Fitting a nanobody to a charged face of TusB

A surface crowded with acids and lysines poses an awkward chemical problem: its charged groups are already well served by water, and a binder has to repay them for whatever water it displaces. The site considered here, on the bacterial sulfurtransferase complex subunit TusB, mixed such groups with a few leucines and an accessible stretch of strand backbone. The binder was a 126-residue nanobody. Every structure and binding effect described here was a computational prediction, not a measurement.

Target sequence: MLHIVKKSPYESSALNNAINYIRQGDIMLLTEDGVYAAKKGGKFSNLINEVLQKNHVYCLLADAKARGILESEVIENVKLLDYNGFVEKVVEHNPMTWA

Starting nanobody: QVQLQESGGGLVQAGGSLRLSCAASGNVDSINAMGWYRQAPGKERELVASIIRSGGTNYADSVKGRFTISRDNAKNTVYLQMNSLKPEDTAVYYCAASHAYYEDPARIREDDYDYWGQGTQVTVSS

Backbone model:
């Protein structure tokens, strides 16, 4: 299962809801305003680090760049994807969107 | 949906050279990074070299100046030129590929790699 989180963790419970349903072998992708959860040292970094213990967490490169988030400002184990990489993850997994 | 096939391993005397090849097939346009790892008996697998789509490279300190990673985009093949080989270079060498995007290849972690080859043995005799 691919859990796509599109809403900011500062303005929505989308991240927390995705975390409640994420299972072993699932992956998480932060898109749109959801990329704010990936900021190093932010309010949600401990929560993301807990997810990273069992699951891969990705962040869409284009959305991070659009919001001024540099690669060096992303939580260390969160991985960036361009659109080709995103498409491949959608092909490999069943997507579910959290807004 | 990417397959990796290593070749070029073998037995060589210390001071000698080998060139490893890793041919990628399948959806190769989705690959942003490739690398070589090695595992000696009784040791953990370790990074040797990595290369990103833009051509940036990173090397383990133990191989700098002796090994060169390169890519032939026309053949979808990554190479590892290994010169001045030492007995401590003896290991199984693995090719790996990742969808993950990085501007700095030194930030790529082993668990970022999505696909792994089966490995090729390199044995350096003293």
């Amino acid at each position: 299962m691919l859990h796509i989180v599109k809403k900011s963790p500062y303005e929505s419970s989308a991240l927390n809801n995705a975390i409640n349903y994420i299972r072993q072998g699932d992956i998480m992708l932060l898109t749109e305003d959801g990329v704010y959860a990936a900021k190093k040292g932010g309010k949600f970094s401990n929560l993301i680090n807990e997810v990273l213990q069992k699951n891969h967490v990705y962040c869409l490169l284009a959305d991070a760049k659009a919001r001024g988030i540099l690669e060096s400002e992303v939580i260390e184990n969160v991985k960036l994807l361009d659109y080709n990489g995103f498409v491949e993850k959608v092909v490999e997994h069943n997507p579910m969107t959290w807004a | 949906q990417v397959q990796l096939q290593e070749s070029g391993g073998g037995l060589v005397q210390a001071g000698g050279s080998l060139r490893l090849s890793c041919a990628a097939s399948g959806n190769v346009d989705s690959i942003n990074a490739m690398g070589w790892y090695r595992q000696a008996p009784g040791k953990e697998r370790e990074l040797v070299a990595s290369i990103i789509r833009s051509g940036g490279t990173n090397y383990a300190d133990s191989v700098k100046g002796r090994f060169t990673i390169s890519r032939d985009n026309a053949k979808n093949t990554v190479y590892l030129q290994m010169n001045s080989l030492k007995p401590e270079d003896t290991a199984v060498y693995y090719c790996a590929a990742s969808h993950a995007y990085y501007e700095d290849p030194a930030r790529i972690r082993e668990d970022d790699y999505d696909y792994w080859g089966q490995g090729t043995q390199v044995t350096v005799s003293s």

Residues are numbered sequentially along each chain, without an antibody numbering scheme. In the starting model, the binder's CDR1 loop met target Asp82, Asn84 and Glu88. Its CDR3 loop lay against the strand carrying target Lys79 and Leu80, and also reached Glu71, Asn77 and the helix bearing Glu88, Lys89 and Glu92. Each mutant was made from the working design, meaning the best nanobody so far, and compared with it.

The short version for D29N was that binding likely did not change. This CDR1 position only grazed target Asn84, whether it held an acid or an amide, so its charge apparently mattered little. The mutation was not kept.

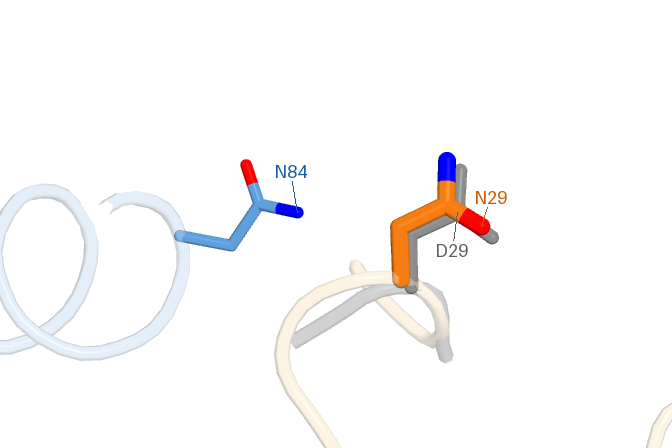
D29N beside target Asn84, with the old side chain in gray, the new one in orange and target residues in blue. These views use one predicted model apiece and draw its polar contacts as dashes; the text counts only contacts that most of the models share.

With Y101F/Y102F/E103L in place, the nanobody plausibly bound about as well as before. In CDR3, Phe101 retained the backbone hydrogen bond to target Leu80 and the packing against Leu61 and Leu80, adding Leu81 and Asp82. Phe102 settled against target Lys79, and Leu103 removed a negative charge from beside target Glu71. Binder Asp111 gained a backbone hydrogen bond to His56, but binder Arg107 lost its salt bridge to Glu71 and binder Arg109 its hydrogen bond to Asn77. Gains and losses may have cancelled, and the working design stood.

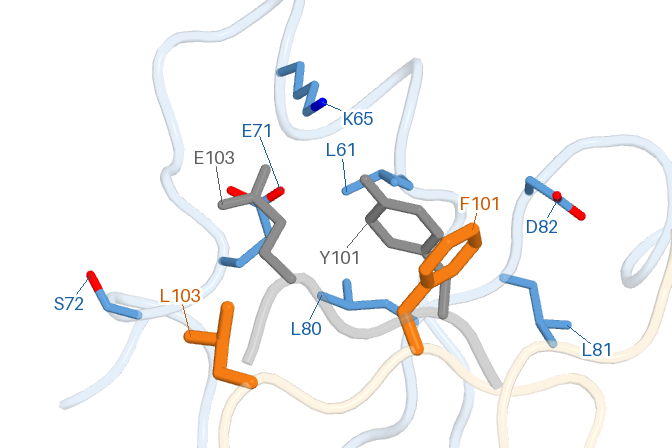
Y101F and E103L, with target Leu61, Glu71, Ser72, Leu80, Leu81 and Asp82.

The bottom line on D114W was much poorer predicted binding. Binder Asp114, in CDR3, had formed a salt bridge with target Lys89, and the mutant could not be placed reliably on the target. Losing the charge, adding a bulky indole, or both could have been responsible. Asp114 stayed.

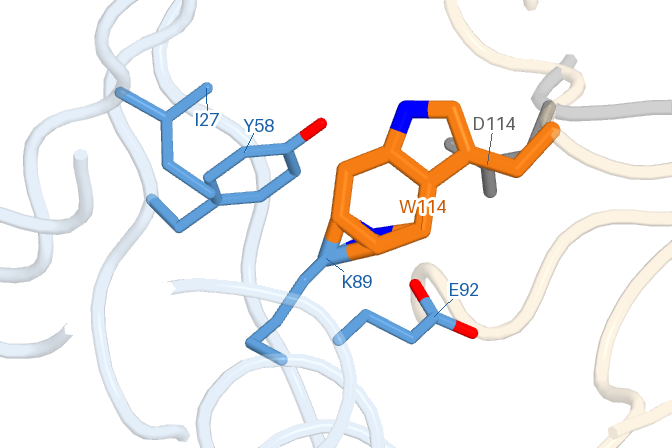
D114W near target Ile27, Tyr58, Lys89 and Glu92.

The predicted affinity of H99Y roughly equalled that of the working design. Binder His99, early in CDR3, had rested against target Glu88. Tyrosine kept that contact and added hydrogen bonds to Glu88 and Glu92, yet earned no place in the design. Such bonds may do little more than replace those a carboxylate already makes with water.

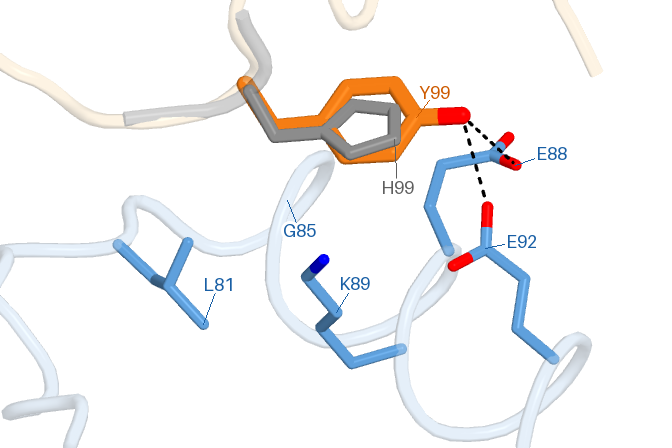
H99Y among target Gly85, Glu88, Lys89 and Glu92.

For D104G/D112S/Y115W, the predicted outcome was a large loss of affinity. Of these CDR3 residues, Asp104 had hardly touched target Glu71, Asp112 had made a salt bridge with target Lys79, and Tyr115 had hydrogen-bonded to target Glu92. No dependable bound arrangement emerged for the mutant, which was set aside without showing which mutation did the damage.

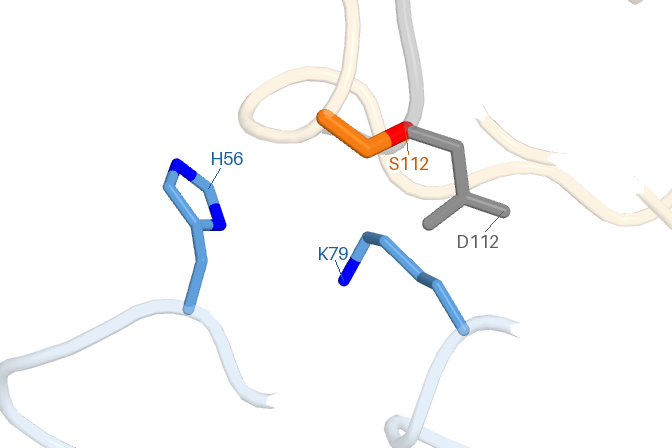
D112S beside target His56 and Lys79.

According to the prediction, R109G would make binding weaker. Binder Arg109 had lain against target Asn77 and hydrogen-bonded to it, and the mutant's position on the target was uncertain. Glycine offers no side chain for either contact and may also have loosened CDR3. The arginine was retained.

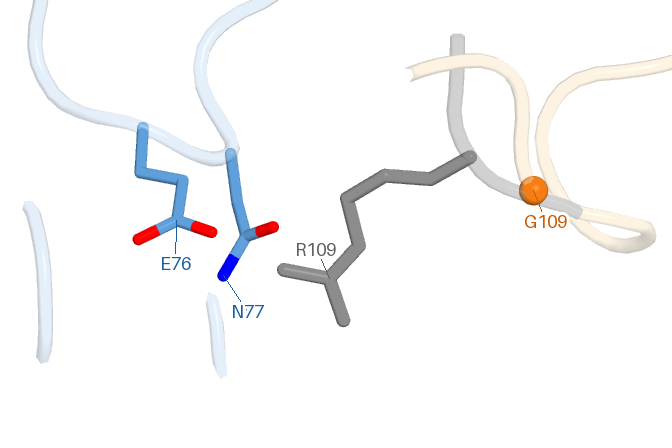
R109G near target Glu76 and Asn77.

In brief, S30K/Y101R/R109Y likely bound far worse. The mutations replaced a small CDR1 residue touching target Asn84 and Glu88, put a charge where a ring had met target Leu61 and Leu80, and removed the arginine that engaged target Asn77. Without a trustworthy model of the complex, these remained possible causes that could not be separated. None was kept.

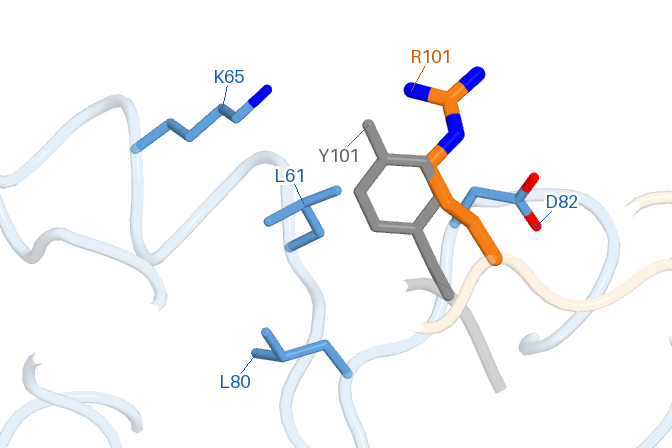
Y101R with target Leu61, Lys65, Leu80 and Asp82.

Carrying S30G, the nanobody plausibly bound the target much as before. Binder Ser30 had packed against target Asn84 and Glu88, whereas glycine merely brushed them and Gly85. That packing seemed to be worth little, and the working design was unchanged.

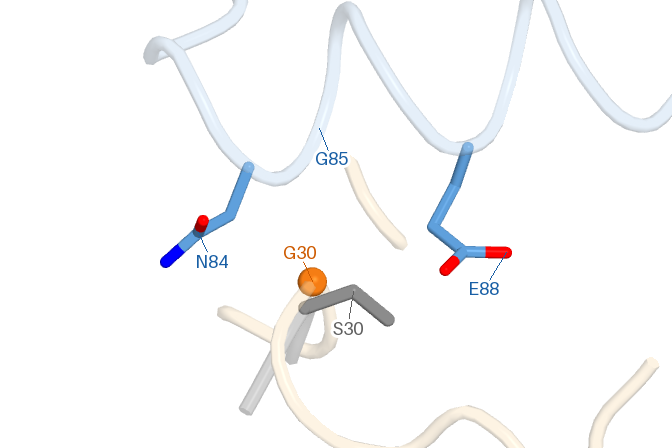
S30G facing target Asn84, Gly85 and Glu88.

Y101S left predicted binding essentially unaffected. Serine gave up the ring's packing against target Leu61 and Leu80 and touched Asp82, but the backbone hydrogen bond to Leu80 survived. Binder Ala100 lost contact with Lys79, while binder Tyr102 moved onto Leu80, and binder Glu103 and Asp111 found salt bridges with Lys65 and Lys79, respectively. The ring thus appeared dispensable, perhaps because its neighbors compensated. Serine was not adopted.

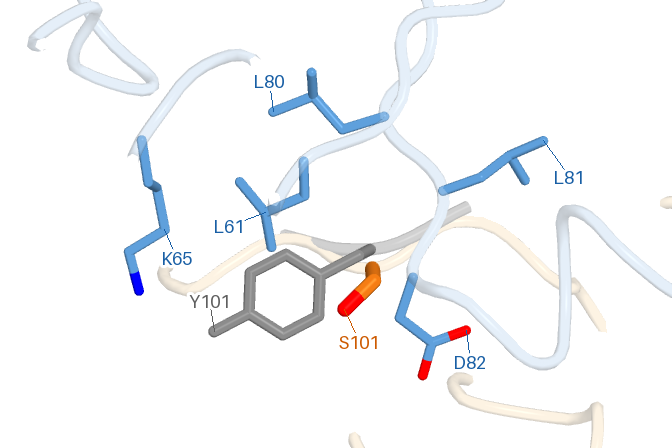
Y101S with target Leu61, Lys65, Leu80, Leu81 and Asp82.

The affinity computed for Y102F about matched that of the working design. Binder Tyr102 had only skimmed target Glu71 and Lys79, and phenylalanine only skimmed Glu71. The hydroxyl apparently had little to do there, and the mutation was passed over.

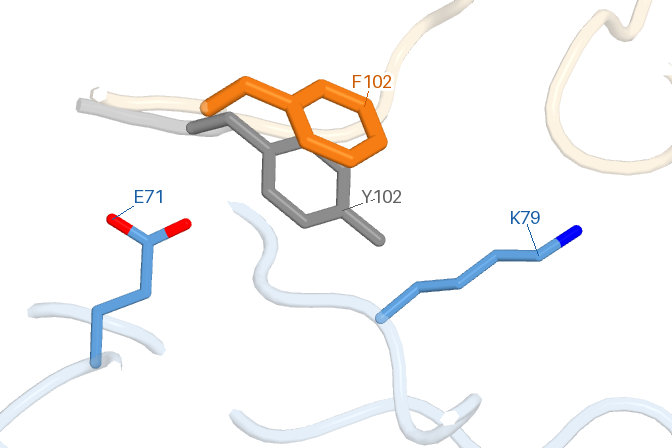
Y102F near target Glu71 and Lys79.

For Y102I, the prediction was a gain of affinity. Isoleucine packed against target Lys79, which the tyrosine had scarcely reached, although binder Arg107 lost its salt bridge to Glu71. A lysine's hydrocarbon stem can serve as a nonpolar partner, which may have helped in this version of the loop. The mutant became the working design.

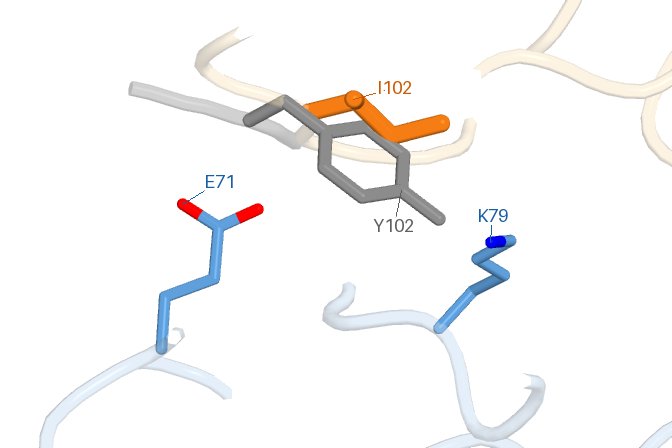
Y102I near target Glu71 and Lys79.

On this prediction, H99N/Y101V/E103Y would make binding stronger. Binder His99 had lain against target Gly85 and Glu88, whereas Asn99 packed against Lys89 and hydrogen-bonded to it. Val101 preserved the backbone bond to target Leu80 and touched Leu61, Leu80, Leu81 and Asp82. Tyr103 still lay against target Glu71, giving up a backbone hydrogen bond but also the repulsion between like charges. Elsewhere, binder Asp114 gained a hydrogen bond to Tyr58, and binder Asp112 lost its packing and salt bridge with Lys79. Valine's liking for extended backbone and the relief of repulsion were both plausible contributors, but no mutation could be credited alone. All three joined Ile102 in the working design.

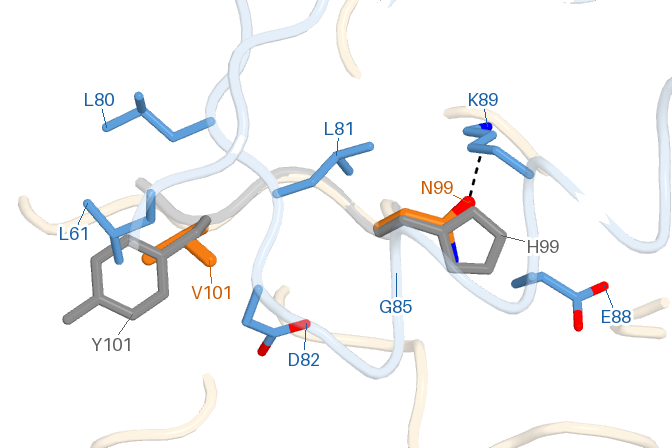
Y101V and H99N, with target Leu61, Leu80, Asp82, Glu88 and Lys89.

The short account of D29N in this new background was likely no change. As before, either side chain made only glancing contact with target Asn84, and binder Asp29 stayed.

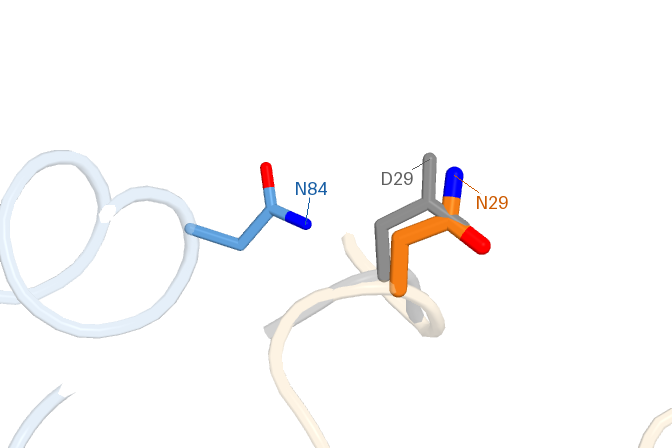
D29N beside target Asn84.

With Y115W in place, the nanobody plausibly bound far worse. Tryptophan still hydrogen-bonded to target Glu92, but packed against Glu88 where tyrosine had packed against Glu92. Binder Asn99 lost its hydrogen bond to Lys89 and touched Gly85, while binder Asp112 regained its salt bridge with Lys79. The larger ring may have disturbed the fit along the helix, though the contacts hardly explained so large a loss. Tyr115 remained.

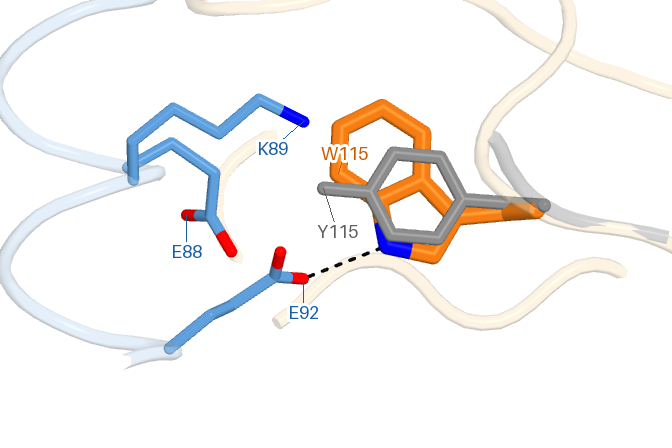
Y115W against target Glu88, Lys89 and Glu92.

The verdict on I102Y was improved predicted binding. By now binder Ile102 had no consistent contact with the target, and the restored tyrosine only grazed Lys79. Binder Asp112 gained packing against that lysine as binder Asp111 lost a backbone hydrogen bond to it. These shifts did not clearly explain the gain. Since the opposite mutation had helped earlier, the preference at 102 probably depended on the neighboring residues, which had changed in between. Tyr102 returned to the working design.

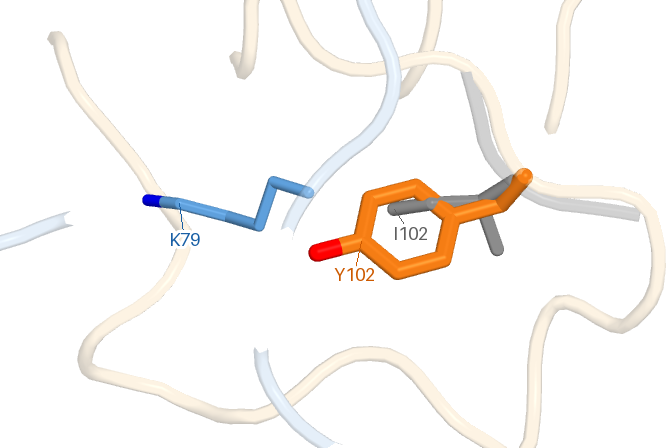
I102Y beside target Lys79.

The predicted affinity of D114L trailed that of the working design by a wide margin. Leucine touched target His56, but the salt bridge with target Lys89 was gone. Two differently shaped nonpolar replacements had now fared badly, suggesting that the carboxylate itself mattered. Asp114 was kept.

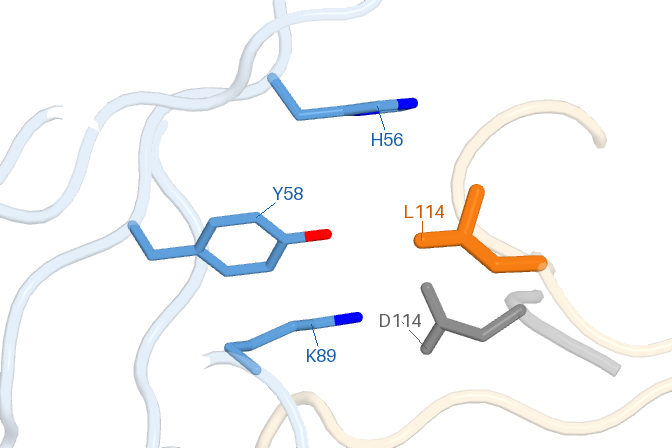
D114L with target His56, Tyr58 and Lys89.

For Y103K, the predicted result was a loss of affinity. Lysine packed against target Glu71, as tyrosine had, and added a salt bridge, so the contacts alone did not account for the decline. A flexible side chain may have gained too little from that ion pair to replace a broad ring, especially with target Lys65 nearby. Tyr103 stayed.

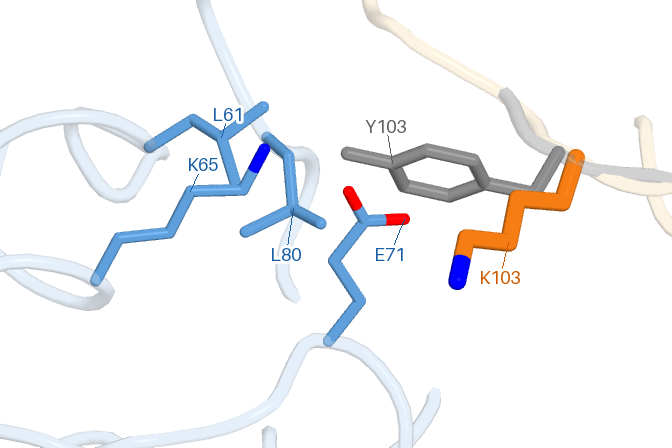
Y103K among target Leu61, Lys65, Glu71 and Leu80.

As modelled, A100I/Y103N/Y115R would make binding much weaker. Ile100 added target Tyr58 to alanine's contact with Lys79, Asn103 traded packing against target Glu71 for a hydrogen bond, and Arg115 formed salt bridges with target Glu88 and Glu92. Amid smaller gains elsewhere, binder Gln1 and Ser30 lost their contacts with Glu88, and binder Asn99 its hydrogen bond to Lys89. The new polar bonds may not have repaid the loss of both tyrosine rings, but the blame could not be divided. The mutant was dropped.

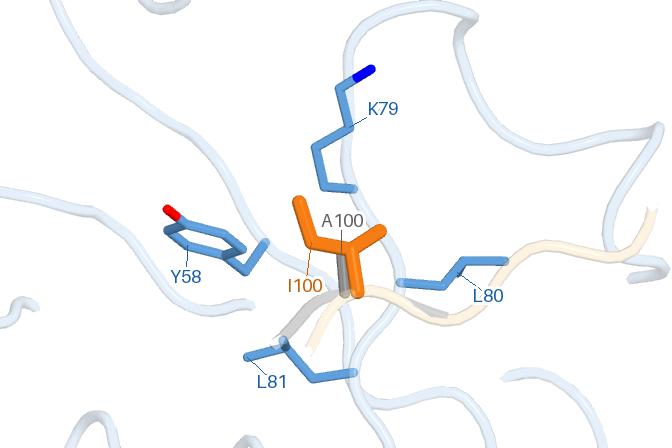
A100I with target Tyr58, Lys79, Leu80 and Leu81.

In short, V101I likely made no difference to binding. In this comparison valine touched target Leu80 and Asp82, and isoleucine extended to Leu61 and Leu81, with the same backbone hydrogen bond to Leu80. Extra nonpolar contact again seemed to buy little here, and Val101 remained.

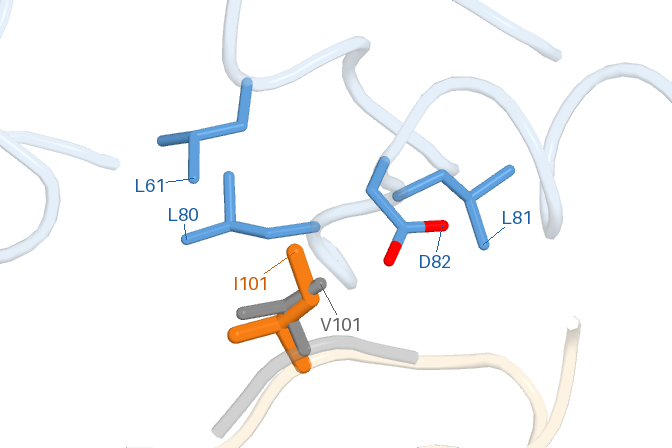
V101I with target Leu61, Leu80, Leu81 and Asp82.

The best design overall carried H99N/Y101V/E103Y, with position 102 back at its original tyrosine. It was predicted to bind far better than the starting nanobody, and its interface was modelled with confidence.

Final nanobody: QVQLQESGGGLVQAGGSLRLSCAASGNVDSINAMGWYRQAPGKERELVASIIRSGGTNYADSVKGRFTISRDNAKNTVYLQMNSLKPEDTAVYYCAASNAVYYDPARIREDDYDYWGQGTQVTVSS

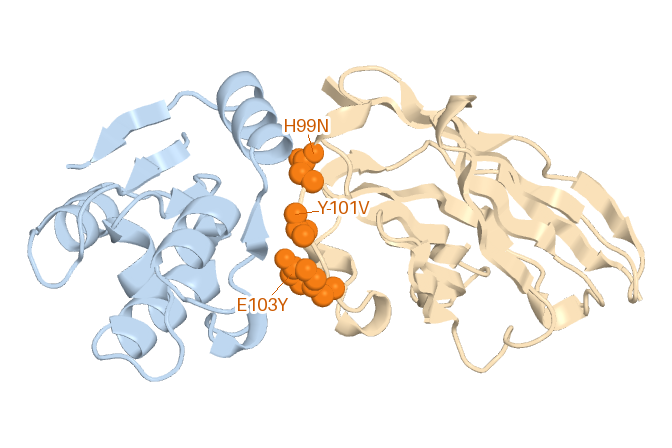
The final complex, with the target in pale blue, the binder in pale orange and side chains that differ from the start as orange spheres.

Taken together, the predictions favored a binder that paired its backbone at position 101 with target Leu80 and held the neighboring helix through specific side chains. The clearest needs were an acid at binder 114, facing target Lys89, and tyrosine at binder 115, against target Glu92. Arginine at binder 109, contacting target Asn77, was also worth preserving. Asn99, Val101 and Tyr103 were favored as a set, placing an amide by target Lys89, a compact nonpolar group by Leu80 and an uncharged ring by Glu71. Binder Asn27 and Asn32 supplied hydrogen bonds to target Glu88 and Asp82, though neither was varied.

There was latitude at binder 29 and 30, and among uncharged side chains at 101, while the choice at 102 depended on its surroundings. The predictions argued against nonpolar residues at 114, tryptophan at 115, glycine at 109 and lysine at 103. They also gave no support to adding polar contacts for their own sake: on this charged surface, a new salt bridge or hydrogen bond often came with no gain in predicted affinity.